The target is a response regulator from Flavobacterium.

Target sequence: MSNKRTCFLIDDDEDDREIFSLALGSADNCCSCITVKNGLEALNFINENPDFLPDFIFIDLNMPYMTGKECLEAIKQIPRFANVPAIIYTTSSYTRDAEDARELGAAHFLVKPSSIGALTSALTLILAGTPAVYYLNTATV

Starting nanobody, numbered sequentially along the chain: QVQLQESGGGLVQAGGSLRLSCAASGSSVSSYFRTWYRQAPGKQREWVATMFTTGGTLYASSVEGRFTLSRDNAKNTVYLQMNSLKPEDTAVYYCNLSNSDDGYWGQGTQVTVSS

All structures and outcomes here are computed by a structural model, so they are plausible predictions that no measurement has verified.

How would predicted binding shift if the nanobody took on S28T and S100K? It would likely weaken sharply, so the starting design remains the baseline. In CDR1, S28 has no steady contact with the target, while S100 in CDR3 makes a backbone hydrogen bond to target K37. The mutant cannot be placed with confidence. A new lysine near K37 may be repelled by its like charge, though the paired mutations leave the cause open.

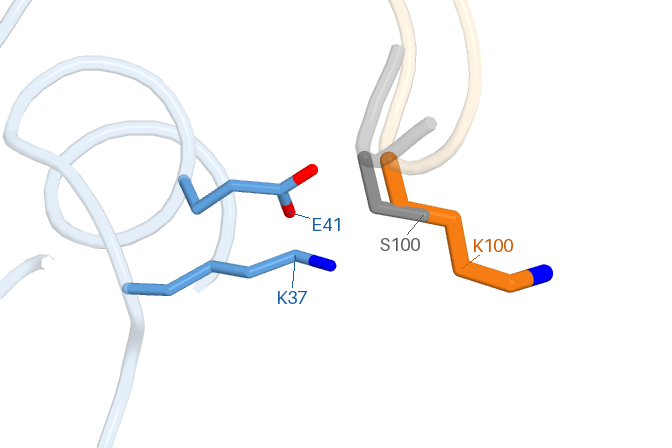
S100K is overlaid on the earlier pose near target K37 and E41, with the old side chain gray, the new one orange and target residues blue. Dashes in these pictures mark polar contacts in a single prediction; only those that persist from model to model count as bonds in the text.

Is the combination of F33L, F52I and G103R neutral as far as modelled binding goes? No, it is highly detrimental. In the baseline, F33 in CDR1 rests against target L40, E41 and N44, F52 in CDR2 meets target L43 and N44, and G103 in CDR3 grazes target Y65. The mutant has no reliable pose. Smaller, branched side chains may cover this helix less well than flat rings, but the bulky arginine could also be responsible.

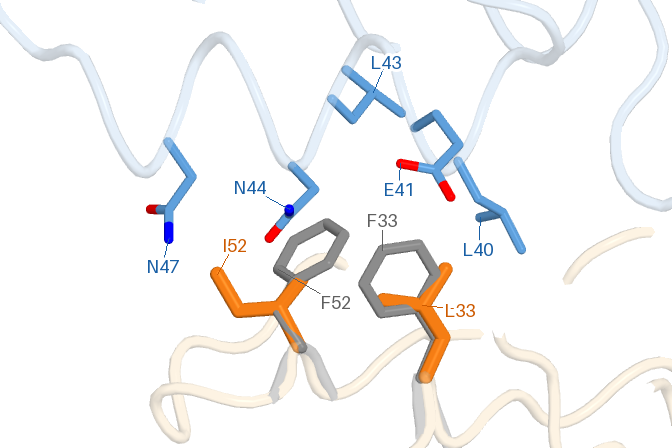
F33L and F52I are overlaid on the earlier pose beside target L40, E41, L43, N44 and N47.

Would G103S be considered an affinity-maturing change? No, it erodes predicted affinity. The glycine only brushes target Y65, yet with serine there the model is unsure how the nanobody docks. So faint a contact does not explain the loss.

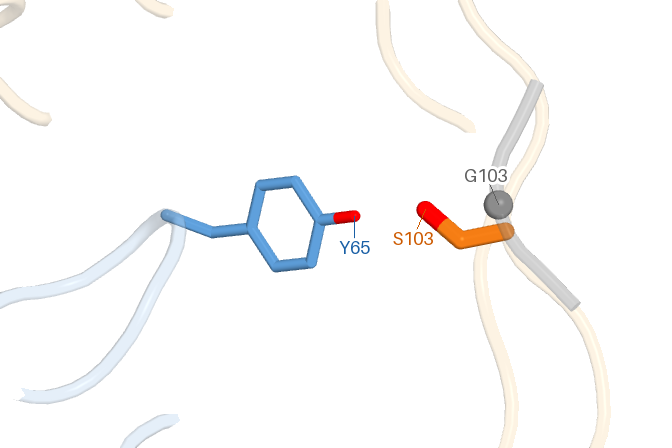
G103S is shown with target Y65.

Can I order T54V with N96K and expect to keep binding? No, predicted binding drops steeply. T54 in CDR2 lies at the fringe of target N47 and E48, and N96 in CDR3 at the fringe of target Y65. No dependable pose survives. Valine removes a hydroxyl beside polar target residues and lysine adds length and charge, so either might be at fault.

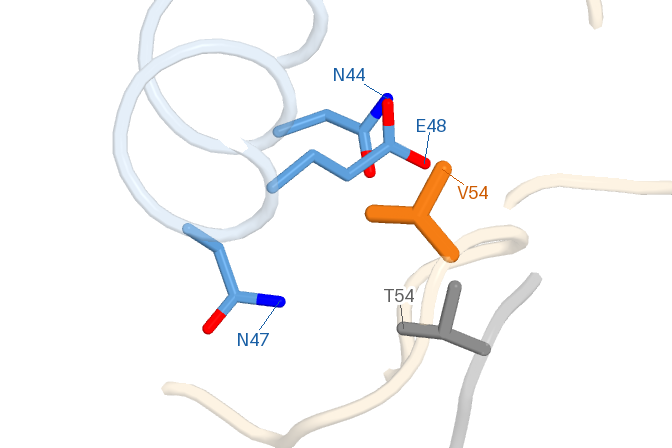
T54V is overlaid on the earlier pose near target N44, N47 and E48.

What would Y59V do to binding? It would probably not shift. This CDR2 tyrosine makes only glancing contact with target Q77, and valine makes no lasting contact at all, which suggests that the ring contributes little. The starting design is still the baseline.

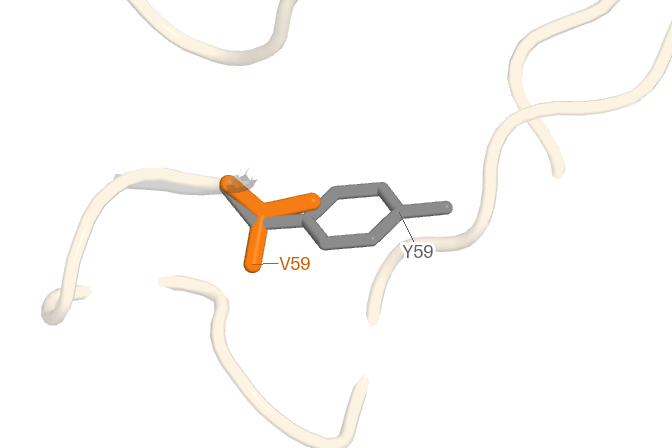
Y59V is shown with no target residue close enough to draw.

Is G56L a neutral change in the model? No, it is beneficial, and this design becomes the baseline. The CDR2 glycine has no stable partner, whereas leucine packs against I78 in a target loop, a pairing that plausibly buries nonpolar surface.

The pose also moves. The binder's F33 gains target L43, its F52 gains target I46 and N47, and its L58 now lies against target A74, Q77 and I78. In exchange, F33 leaves target E41, the binder's T50 leaves target L40, and framework Y37 loses its hydrogen bond to the backbone of target Y65.

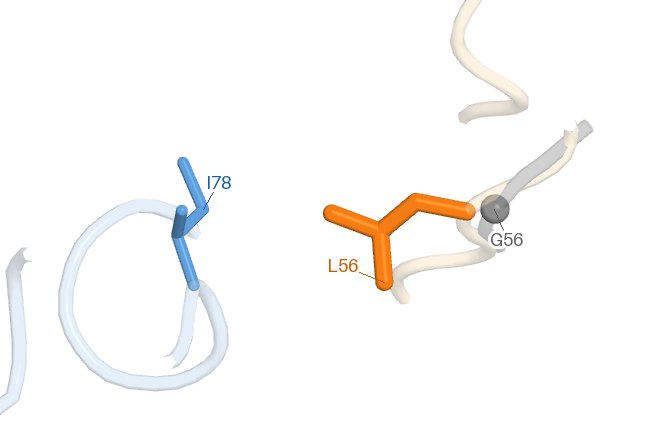
G56L is shown beside target I78, with the old binder overlaid on the new pose.

Would F33M, L58Y and S100V together mature affinity? No, predicted affinity falls. Methionine at 33 keeps target L40 and N44 but gives up L43. Tyrosine at 58 in CDR2 reaches target L43 and keeps A74, but lets go of Q77 and I78. Position 100 stays peripheral, drifting from target N44 and E48 toward K37 and E41.

In the shifted pose, the binder's W47 and T50 pick up target L40, and its R45 picks up target Y65. However, framework W47 loses target A74 and its backbone hydrogen bond to target E70, and the binder's F52 loses target I46. These losses seem to outweigh the gains.

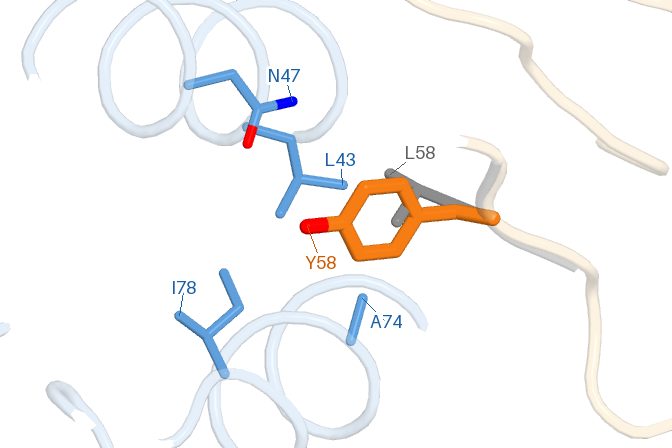
L58Y is shown near target L43, N47, A74 and I78, with the old binder overlaid on the new pose.

Can I order F52H, L58N and N96S without worrying about binding? No, it is expected to fall a long way. The baseline's F52 covers target L43, I46, N47 and I78, its L58 covers target A74, Q77 and I78, and its N96 skims target L40. The mutant finds no convincing pose. Putting polar side chains on a largely hydrophobic patch is a likely cause, though no mutation is isolated.

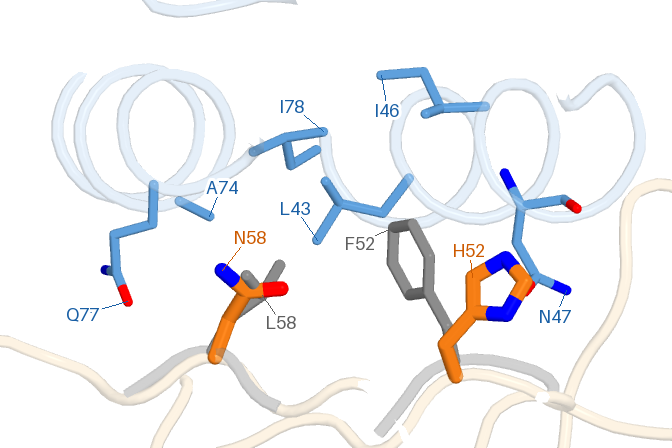
F52H and L58N are overlaid on the earlier pose among target L43, I46, N47, A74, Q77 and I78.

How would binding respond to T35L and F52S? It would likely become much weaker. T35 in CDR1 hardly reaches target L40, while F52 is nestled among target L43, I46, N47 and I78. With both replaced, the docking is uncertain. Serine is too small to fill the ring's place, and leucine may crowd position 35.

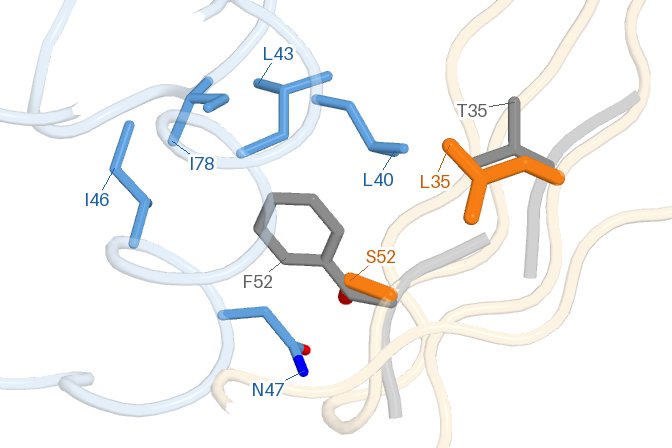
F52S and T35L are overlaid on the earlier pose near target L40, L43, I46, N47 and I78.

Is L58F neutral for predicted binding? No, it is strongly detrimental. Leucine fits against target A74, Q77 and I78, and phenylalanine leaves the complex without a trustworthy pose. Both are hydrophobic, so the trouble may be the ring's fit among this baseline's neighbouring side chains, which include L56.

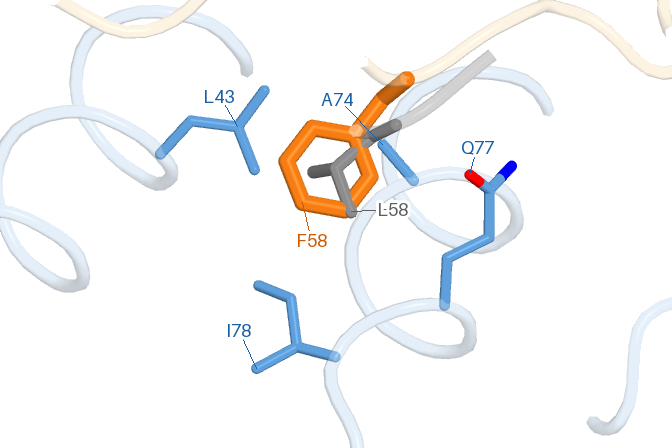
L58F is shown with target L43, A74, Q77 and I78.

Would L58M with S100L count as affinity maturation? No, computed affinity erodes badly. The mutations replace the leucine lying on target A74, Q77 and I78 and a serine at the edge of target N44 and E48, and no clear pose emerges. Methionine may fit less snugly, or the new leucine may sit poorly beside polar residues.

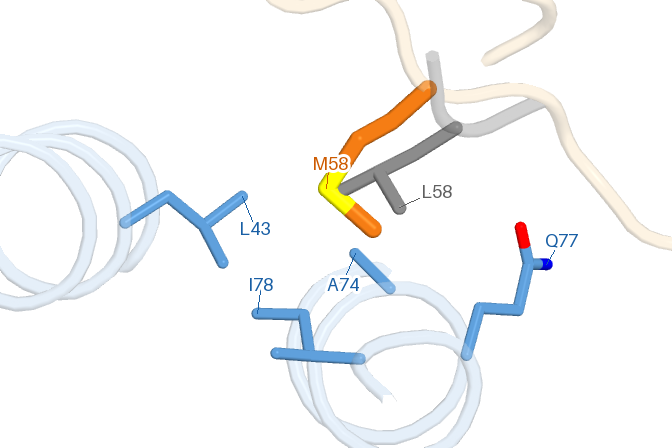
L58M is shown with target L43, A74, Q77 and I78.

Can I order F33M, L58Y and S98G and expect binding to hold? No, it likely drops severely. The baseline's F33 engages target L40, L43 and N44, its L58 engages target A74, Q77 and I78, and S98 in CDR3 lightly touches target L40 and N44. The model cannot settle on a pose. F33M and L58Y still dock when accompanied by S100V, so either that valine helps or the glycine hurts, perhaps by loosening CDR3.

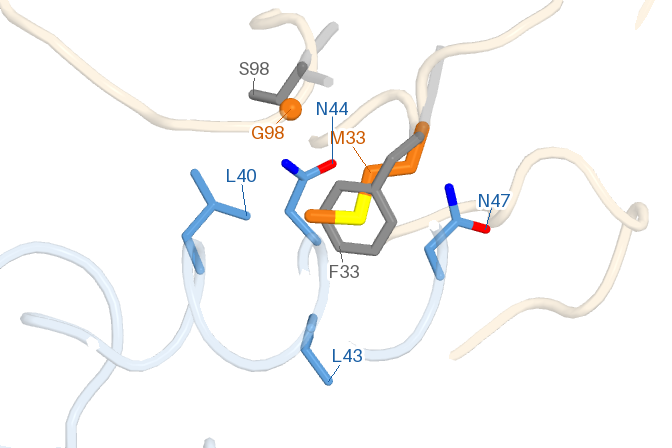
F33M and S98G are shown near target L40, L43, N44 and N47.

How would binding shift with T54S, L56N and L58F? It would probably strengthen, and all three mutations pass into a new baseline. Where T54 merely grazes target N47, serine hydrogen-bonds to it. Position 56 leaves target I78, and its asparagine both packs against and hydrogen-bonds to N47, whose amide can donate and accept such bonds. F58 spans target L43 and I78.

As the pose adjusts, the binder's T50 gains target L40, its F52 trades target I46 and N47 for L40 and N44, and its F33 releases target L43. Since L58F alone is predicted to be harmful, its value evidently depends on its neighbours. Perhaps turning position 56 toward N47 makes room for the ring at I78.

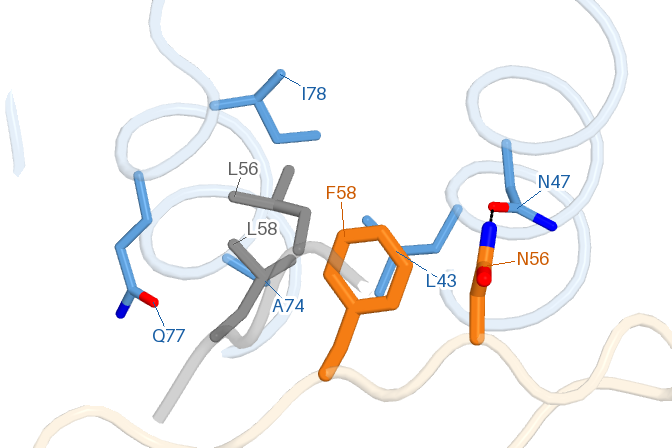
L58F and L56N are shown with target L43, N47, A74, Q77 and I78.

Is Y59P with G103H a neutral pair in the model? No, it is beneficial, and both mutations join the baseline. Proline, like the tyrosine, only skirts target Q77. Histidine packs against target Y65, which glycine scarcely reaches. Elsewhere the binder's W47 gains target L40 and L43 and its F58 gains target A74, while its F52 gives up L40.

Histidine may offer Y65 a ring to lean on, which neither glycine nor serine can, and proline may stiffen the backbone next to F58. The credit cannot be divided between them.

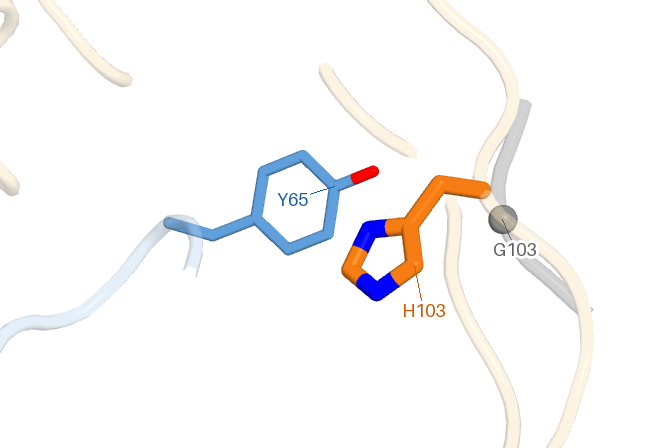
G103H is shown with target Y65.

Would T50Q, F52L and D101S be an affinity-maturing set? No, predicted affinity suffers greatly. In the baseline, T50 in CDR2 contacts target L40, F52 contacts target L43 and N44, and D101 in CDR3 forms a salt bridge with target K37. The mutant has no credible pose. Losing the negative charge, losing the ring and placing a longer polar side chain by L40 could each contribute.

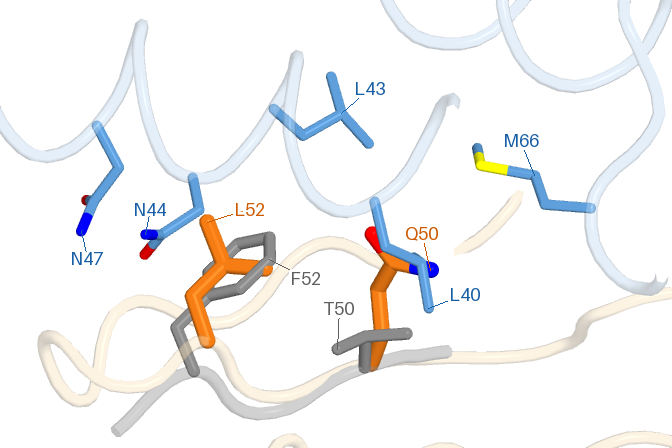
F52L and T50Q are overlaid on the earlier pose near target L40, L43, N44, N47 and M66.

Can I order T35F without fear of losing binding? No, the model predicts a large drop. Threonine only just meets target L40, and with phenylalanine the nanobody no longer docks convincingly. Together with the design containing T35L, this suggests there is little room at position 35.

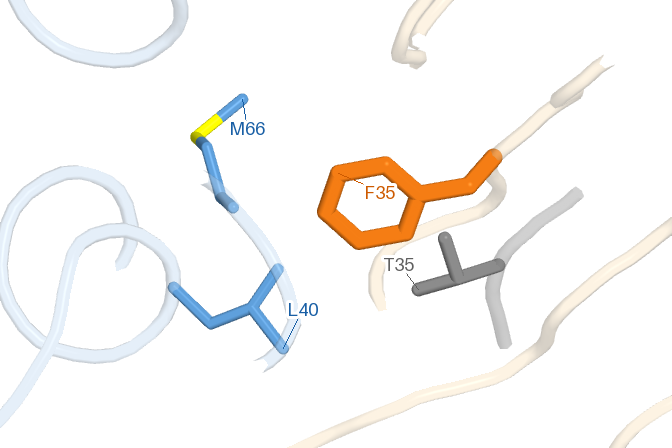
T35F is shown with target L40 and M66.

Where would N56S and F58I take binding? It would likely weaken greatly. Serine loses the asparagine's hydrogen bond and packing with target N47. Isoleucine keeps target A74 and Q77 but loses L43 and I78. The pose slides, so the binder's W47 exchanges target L40 and L43 for E73, its F33 exchanges target E41 for L43, and its F52 gains target N47. The smaller side chains seem unable to reach their former partners, and the baseline stands.

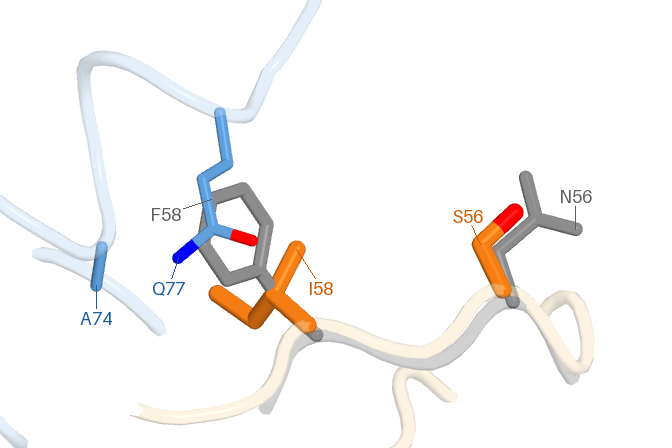
F58I and N56S are shown near target A74 and Q77, with the old binder overlaid on the new pose.

The best design overall carries T54S, G56N, L58F, Y59P and G103H relative to the start. It is predicted to bind far better, and its interface is modelled with confidence.

Final sequence: QVQLQESGGGLVQAGGSLRLSCAASGSSVSSYFRTWYRQAPGKQREWVATMFTSGNTFPASSVEGRFTLSRDNAKNTVYLQMNSLKPEDTAVYYCNLSNSDDHYWGQGTQVTVSS

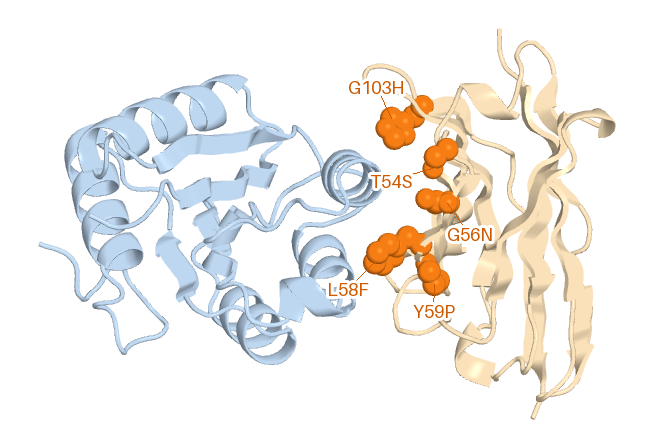
The final complex shows the target in pale blue, the binder in pale orange and the side chains that differ from the start as orange spheres.

The predictions favor aromatic coverage of the target's helices: F33 on L40, E41 and N44, F52 on L43 and N44, W47 on L40, L43, M66, E70 and A74, and F58 on L43, A74, Q77 and I78. F58 is favored in the company of S54 and N56, polar residues that hydrogen-bond to target N47. The binder's Y37, H103 and W105 supply rings against target Y65.

Polar partners complete the modelled interface. The binder's D101 and the backbone of its S100 hold target K37, the backbone of W47 bonds to target E70, and framework S61 and E64 bond to target E73 and Q77, respectively. Binder position 59 appears tolerant, and the small T50 sits against target L40.

The predictions argue against bulk at binder position 35 and serine at 103. They also disfavor replacing F33 or F52, shrinking N56 and F58, putting lysine at 100 or removing the charge of D101, although each of these is seen only alongside other mutations.